Biochemist: How does an antibody grip a surface where greasy side chains sit among acidic loops? The target is a DUF3221 domain-containing protein from Paenibacillaceae: MYRFLVILILVILLSSCNKTNGEEFTISGKVTAIDAKNHYVYVDNQGPIKYKDYNELEIGQRVTFVLYSKSKDDLWDPKLIKIKSFKSP

The starting binder is an Fv, with heavy and light variable domains: VH: EVQLVESGGGLVQPGGSLRLSCEASEITISDYGMNWVRQAPGKGLEWVSIILKSGKIYYADSVKGRFTISRDNSKNTMYLQMNSLRAEDTAVYYCARLTKFNIIDFWGQGTLVTVSS VL: QSVLTQPPSVSAAPGQKVTISCSGSSSNDDDPLVSWYQQLPGTAPKLLIYDNSFRASGIPDRFSGSKSGTSATLGITGLQTGDEADYYCGTMLPSEKKYVFGGGTKLTVL

Folding the sequences together gives this model.
Amino acid sequence: MYRFLVILILVILLSSCNKTNGEEFTISGKVTAIDAKNHYVYVDNQGPIKYKDYNELEIGQRVTFVLYSKSKDDLWDPKLIKIKSFKSP
Amino acid sequence: EVQLVESGGGLVQPGGSLRLSCEASEITISDYGMNWVRQAPGKGLEWVSIILKSGKIYYADSVKGRFTISRDNSKNTMYLQMNSLRAEDTAVYYCARLTKFNIIDFWGQGTLVTVSS
Amino acid sequence: QSVLTQPPSVSAAPGQKVTISCSGSSSNDDDPLVSWYQQLPGTAPKLLIYDNSFRASGIPDRFSGSKSGTSATLGITGLQTGDEADYYCGTMLPSEKKYVFGGGTKLTVL
Repeated sequence: MYRFLVILILVILLSSCNKTNGEEFTISGKVTAIDAKNHYVYVDNQGPIKYKDYNELEIGQRVTFVLYSKSKDDLWDPKLIKIKSFKSP
Repeated sequence: EVQLVESGGGLVQPGGSLRLSCEASEITISDYGMNWVRQAPGKGLEWVSIILKSGKIYYADSVKGRFTISRDNSKNTMYLQMNSLRAEDTAVYYCARLTKFNIIDFWGQGTLVTVSS
Repeated sequence: QSVLTQPPSVSAAPGQKVTISCSGSSSNDDDPLVSWYQQLPGTAPKLLIYDNSFRASGIPDRFSGSKSGTSATLGITGLQTGDEADYYCGTMLPSEKKYVFGGGTKLTVL
């Protein structure tokens, strides 16, 4: 009984860790465009970065996004990119 | 400013081989996806191959098995080894950078490959 | 198989406006982000527009892009003779591991 419970807990923990098996990368620079309809932000003409607080940003503002791609490839798929953190100086 | 300079083009007979080079300055090519794109005389652009930041490689079906893309990070140079050349491979070959958001944003000036008897 | 279709040519007089269409394969769910490239005679392509509608650095605001459904459009107002070039749409297809270009559109400024 106890051994099977420990194994099940380990399987659950491993399953939770699987959602972090992508690649992290950082984009720093100036906000160059904001698409309010889609909640997209562009930094040094790079994006789209879907950001819930897009309306708190201004064109020309310096920002840093730490992004996470679920894909192991360097190819971007917008459905697979998430924000891990945001910073403004 | 970023510059991409292709070289190695020339005249070659069908079945022959050529090796193209793309030397970059002001960027580190291993930080990006790097592409070969070709344009036959009077025709449109055709994507040929990419080497990704990770080192993963993809080819257009028309060149798979005949062309090999590679890079030498110590020389900041990408290569295209072209074997078993055909008349339809006649084109200007451009190298081009892919951003992390899948945008081709910088292009070289191209090198001409002519495959003719 | 994904194909980007463009008209082979368009023309207008200096000072006028043109649009160039780029129709996608539309049958898939990708909703790809479209870039536009200008190729002046005898030169390499140059990025004009990325992500459907954003101008690359240094591109004047008389160039514009939009997308509705599977059709992307490049707009050029205040045409100048120096705009005479070939224009290509392009997109990355991440699921197919390839980049695709439209067939190109020759713009003539008469």

Structural biologist: It has to cover the nonpolar groups while leaving their polar neighbours with water or a partner. All structures and binding effects here are computed, not measured. Numbering is sequential along each chain, and binder residues are marked heavy or light.

Biochemist: With the starting design as the template, is heavy N102P/light A56P a weaker or stronger partner for the target?

Structural biologist: Weaker, the prediction suggests. Heavy N102 lies against target W76 and hydrogen-bonds to its backbone, which a proline side chain cannot do. Light A56 has no steady contact, but either proline could distort its loop. The variant has no reliable pose.

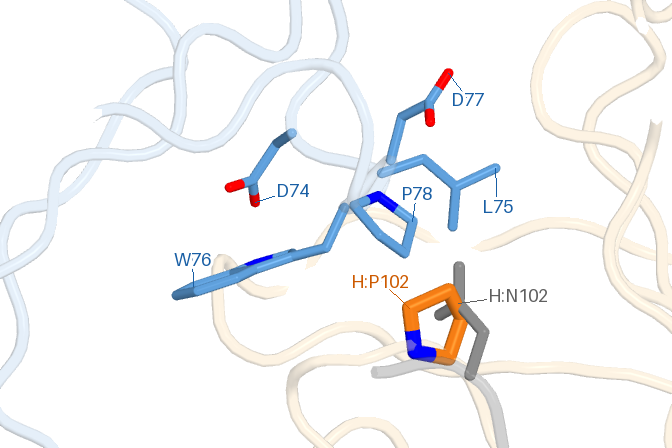
Heavy N102P near target W76, with the old side chain gray, the new one orange and target residues blue. Dashes in these pictures mark polar contacts in a single prediction; the discussion ignores those that don't recur across predictions.

Biochemist: Should heavy F101P/light Y50F count as a downgrade?

Structural biologist: Yes, a predicted downgrade. Heavy F101 nestles among target F25, I27, I49, L67 and W76, while light Y50 hydrogen-bonds to target N45. Losing either the heavy-chain aromatic ring or the light-chain hydroxyl might explain why no convincing complex emerges.

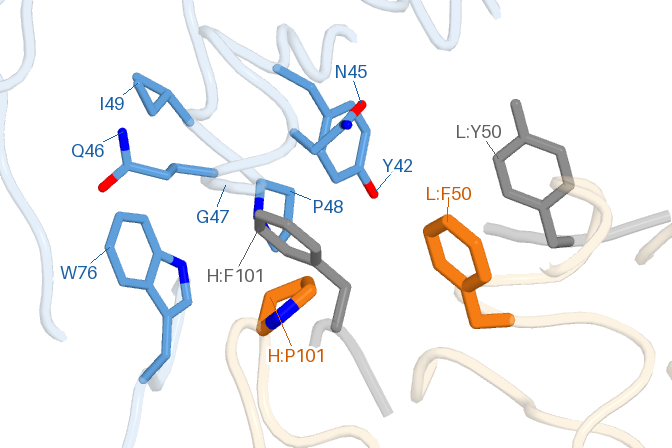
Heavy F101P/light Y50F near target Y42, N45, I49 and W76.

Biochemist: Does heavy K100Y/F101L bind more strongly or weakly than the template?

Structural biologist: More weakly, as modelled, and its placement is uncertain. Leucine may underfill the hollow around heavy F101, while tyrosine puts a bulky ring where heavy K100 rests on target F25.

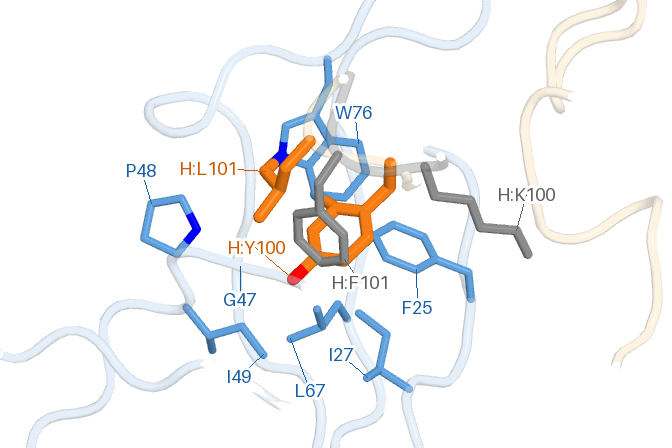
Heavy K100Y/F101L near target F25, I27 and W76.

Biochemist: Is light D31N/S95K a weaker or stronger partner?

Structural biologist: Apparently neither, by prediction, so the template stays. Neither original residue has a steady contact; light N31 now grazes target K79 and light K95 remains free. Elsewhere, the heavy chain gains packing with target D74 and Q46 but loses contacts with D73, perhaps an even trade.

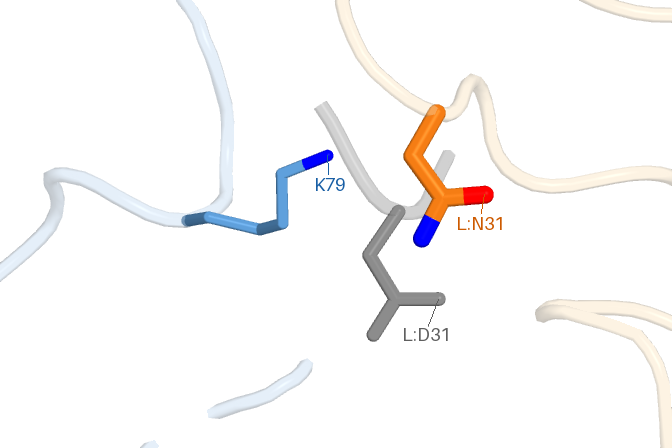
Light D31N beside target K79.

Biochemist: Would heavy S54R/N102W be a step down?

Structural biologist: Yes, a computed step down. The small originals hydrogen-bond to target D74 and W76, respectively. Larger side chains may crowd that loop, though there is no trustworthy pose to check.

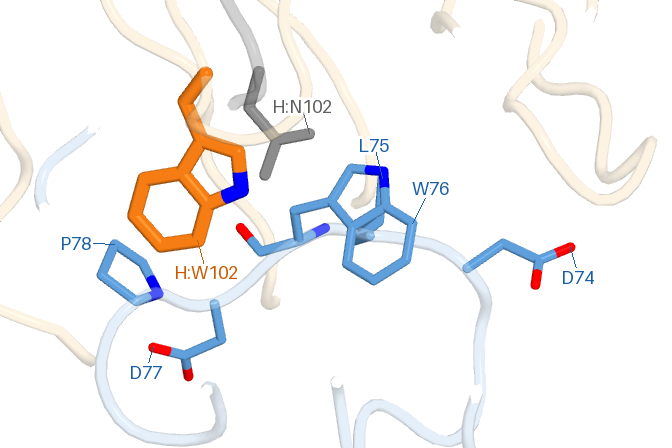
Heavy N102W beside the target loop from D74 to P78.

Biochemist: Is heavy F101K/N102D a stronger or weaker binder?

Structural biologist: Predicted weaker, with no settled geometry. Lysine would bring charge into the phenylalanine's greasy surroundings, and aspartate lacks the amide that may sustain the bond to target W76.

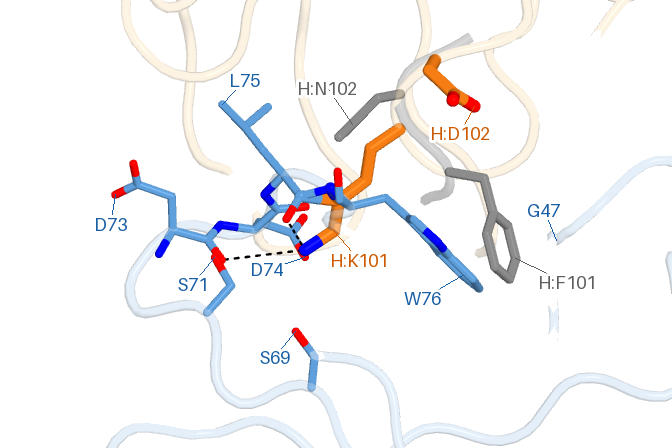
Heavy F101K/N102D near target G47, D74 and W76.

Biochemist: Does heavy F101W/light F54W make a weaker or stronger partner?

Structural biologist: Neither, it appears from the model. Heavy W101 keeps most of the phenylalanine's contacts and adds hydrogen bonds to the backbone of target G47 and P48. Light W54 still covers target A33 and Y42, reaches D35 and hydrogen-bonds to Y42. Lost heavy-chain contacts with target D73 may offset these gains. The template is unchanged.

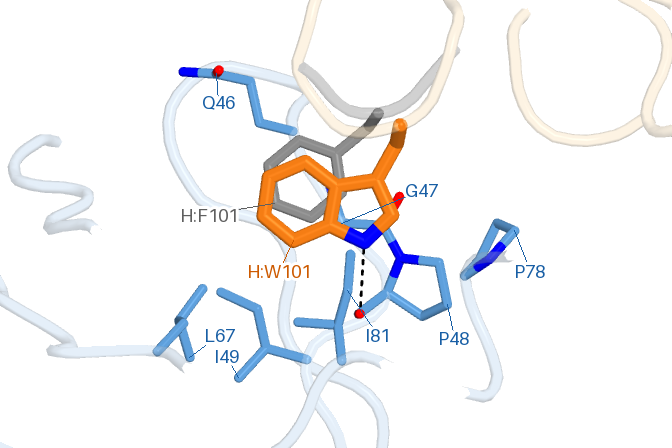
Heavy F101W among target G47, P48, I49 and L67.

Biochemist: Is heavy L52E/F101N a downgrade?

Structural biologist: Yes, it is expected to be. Heavy L52 touches target L75, so glutamate would sit near an already acidic loop. Asparagine offers little of heavy F101's nonpolar surface. No dependable pose results.

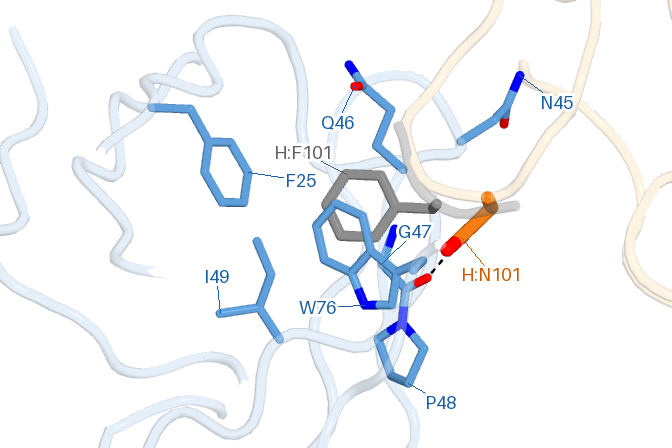
Heavy F101N near target F25, I49 and W76.

Biochemist: Is heavy F101Q/light F54E stronger or weaker than the template?

Structural biologist: Weaker by computation, with the complex unresolved. Two rings become polar side chains, probably sacrificing packing both in the hollow and on target A33 and Y42.

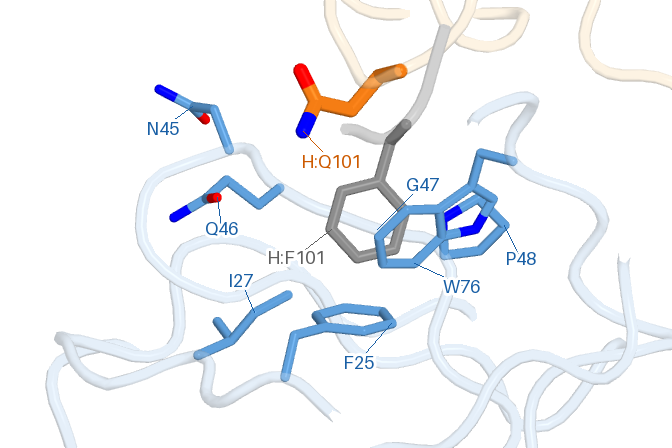
Heavy F101Q near target F25, I27 and W76.

Biochemist: Should we consider light M92R/K97W a downgrade?

Structural biologist: Yes, a modelled downgrade. Light M92 leans on target L75, and light K97 forms a salt bridge with target D73. The new contacts are uncertain, but charging the first position and neutralizing the second plausibly mismatches both.

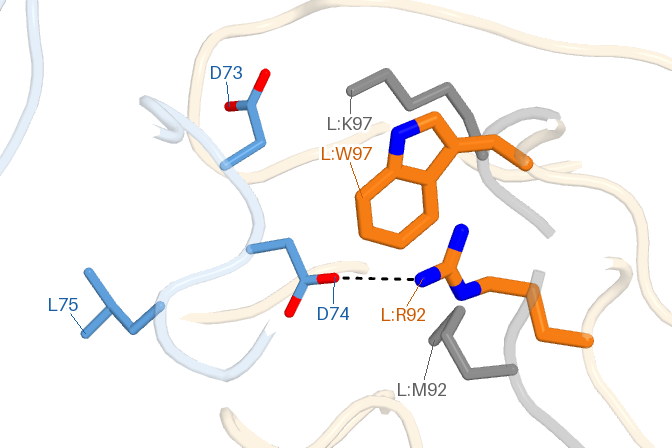
Light M92R/K97W near target D73, D74 and L75.

Biochemist: Is heavy F101S/light Y50Q a step down from the template?

Structural biologist: Yes, predicted binding falls. Serine would leave the hollow largely empty, and glutamine lacks the ring that lies against target Y42 and N45. The variant cannot be placed reliably.

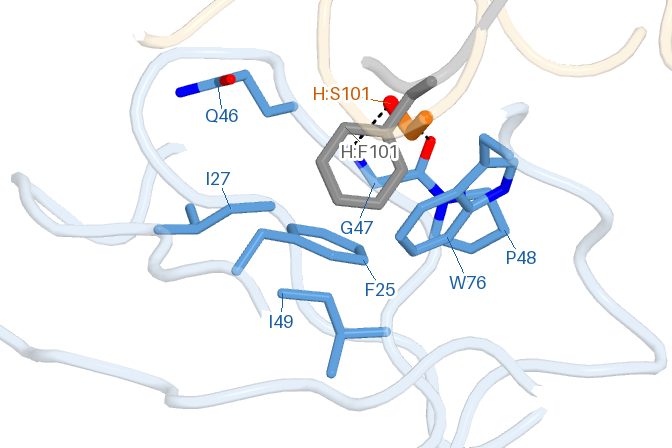
Heavy F101S near target F25, I27 and I49.

Biochemist: Does heavy L52R/light K97N bind more strongly or weakly?

Structural biologist: More weakly, the model says, with no clear pose. Arginine may suit target L75 less well than leucine does, and asparagine cannot keep the salt bridge to target D73.

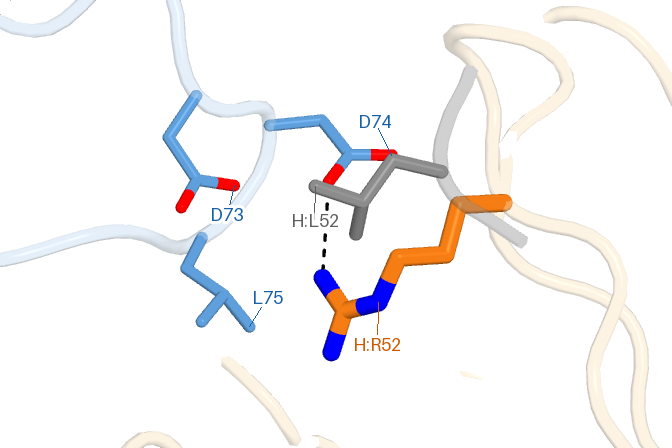
Heavy L52R near target D73, D74 and L75.

Biochemist: Is light D51S/P94I a weaker or stronger partner?

Structural biologist: Far stronger, by prediction, and it becomes the template. Light S51 keeps the hydrogen bond to target Y42 but gives up the packing. Light I94 meets target D77, whereas proline meets W76, and heavy K100 gains a salt bridge to target E23. Shedding a charge and reshaping a loop may both help; this trial cannot separate them.

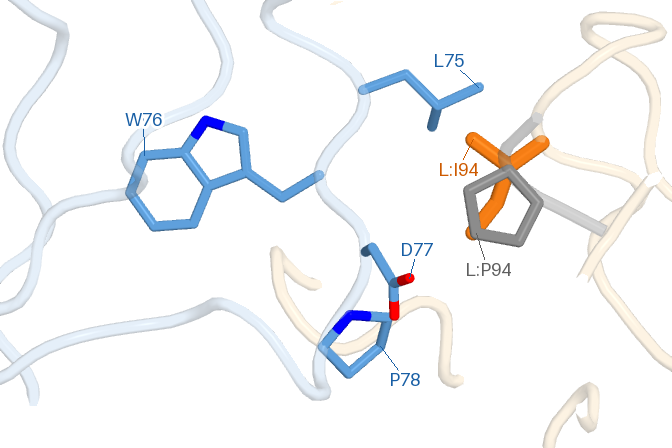
Light P94I beside target W76 and D77.

Biochemist: Is heavy K100R/light I94P a downgrade from that new template?

Structural biologist: Yes, a large predicted one. Heavy R100 keeps the salt bridge to target E23 and adds one to D74, while the restored light proline trades target D77 for W76. However, heavy S54 and N102 lose their hydrogen bonds to that loop, which may outweigh the extra ion pair.

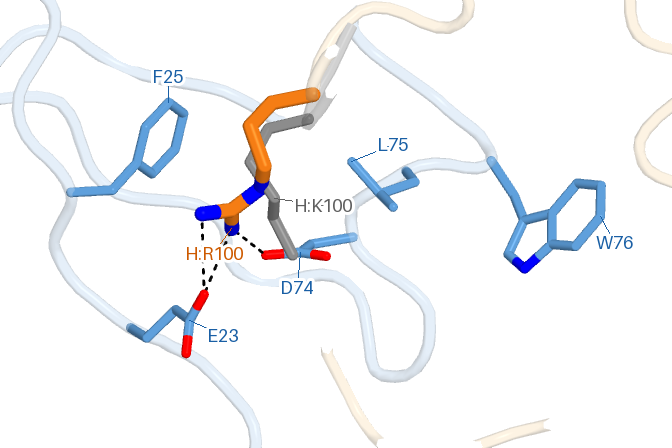
Heavy K100R near target E23, F25 and D74.

Biochemist: Is light S51D/K98S a stronger or weaker binder?

Structural biologist: Much weaker, as computed. Light D51 keeps the hydrogen bond to target Y42 and regains packing, and light position 98 has no steady contact either way. The contacts do not explain the drop, though both substitutions make the binder more negative opposite an acidic site.

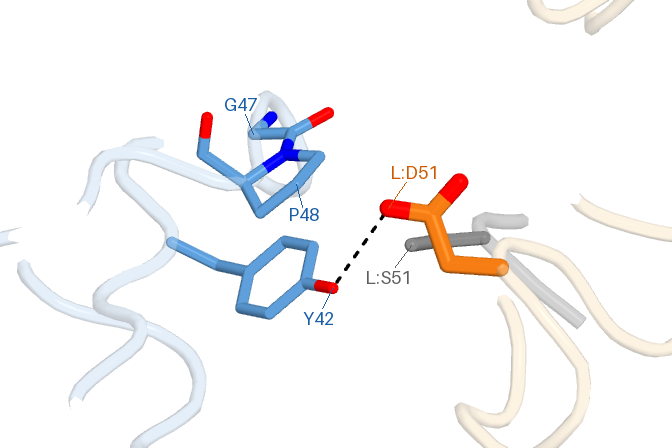
Light S51D near target Y42, G47 and P48.

Biochemist: Does heavy T99Q/light I94Y make a weaker or stronger partner?

Structural biologist: Far weaker, the prediction suggests. Light Y94 spreads beyond target D77 onto L75, W76 and P78. Yet heavy Q99 loses threonine's hydrogen bond and packing with target Q46, and heavy K100 loses its bridge to target E23. The broader contact may come at the expense of overall fit.

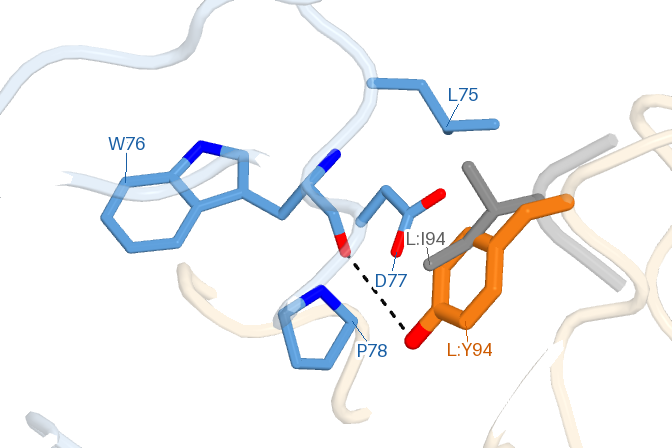
Light I94Y beside target L75 to P78, with the old binder laid onto the new pose.

Biochemist: Should heavy K56R/T99H count as a downgrade?

Structural biologist: No, a predicted upgrade, and it becomes the template. Heavy K56 only brushes target D73 and D74, whereas arginine lies against D73 and hydrogen-bonds to the backbone of target K72. Heavy H99 lets go of target Q46, so that contact seems dispensable. The pose shifts: heavy L52 and K53 gain contacts with target D73 and D74, while the salt bridges to target E23 disappear and light D31 approaches the like-charged target D35. A closer hold on the acidic loop may outweigh those costs, though neither substitution is tested alone.

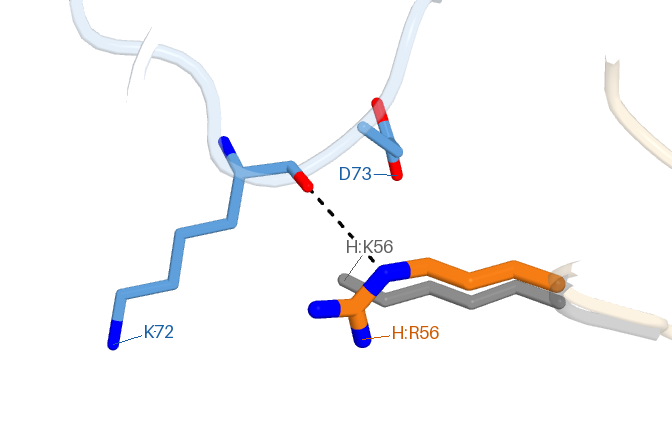
Heavy K56R beside target K72 and D73, with the old binder laid onto the new pose.

Biochemist: Which design is best overall?

Structural biologist: The one carrying heavy K56R/T99H and light D51S/P94I, predicted to bind far better than the start, with a confidently modelled interface: VH: EVQLVESGGGLVQPGGSLRLSCEASEITISDYGMNWVRQAPGKGLEWVSIILKSGRIYYADSVKGRFTISRDNSKNTMYLQMNSLRAEDTAVYYCARLHKFNIIDFWGQGTLVTVSS VL: QSVLTQPPSVSAAPGQKVTISCSGSSSNDDDPLVSWYQQLPGTAPKLLIYSNSFRASGIPDRFSGSKSGTSATLGITGLQTGDEADYYCGTMLISEKKYVFGGGTKLTVL

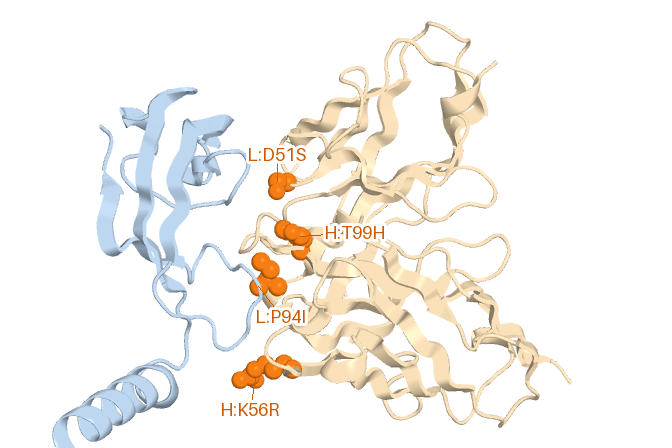
The final complex, with the target pale blue, the binder pale orange and side chains that differ from the start as orange spheres.

Biochemist: So what does this target want from a binder?

Structural biologist: The predictions favor an aromatic at heavy 101, against target I27, Q46, G47 and W76. Tryptophan appears tolerated there, while every nonaromatic replacement fares worse, though always alongside another substitution. They also favor nonpolar heavy L52 and light M92 around target L75, and rings at light 50 and 54 over the target's A33, Y42 and N45 patch.

Along the target loop from K72 to W76, they favor hydrogen bonds from small polar heavy S54 and N102, plus positive side chains at heavy 56 and light 97. Serine at light 51 and isoleucine at light 94 are best kept together, since variants reverting either do much worse.

The changes to avoid, judging from paired substitutions, are charge at the greasy contacts, proline or bulk at heavy 102, and loss of the lysine facing target D73. Extra contacts alone do not ensure better predicted binding.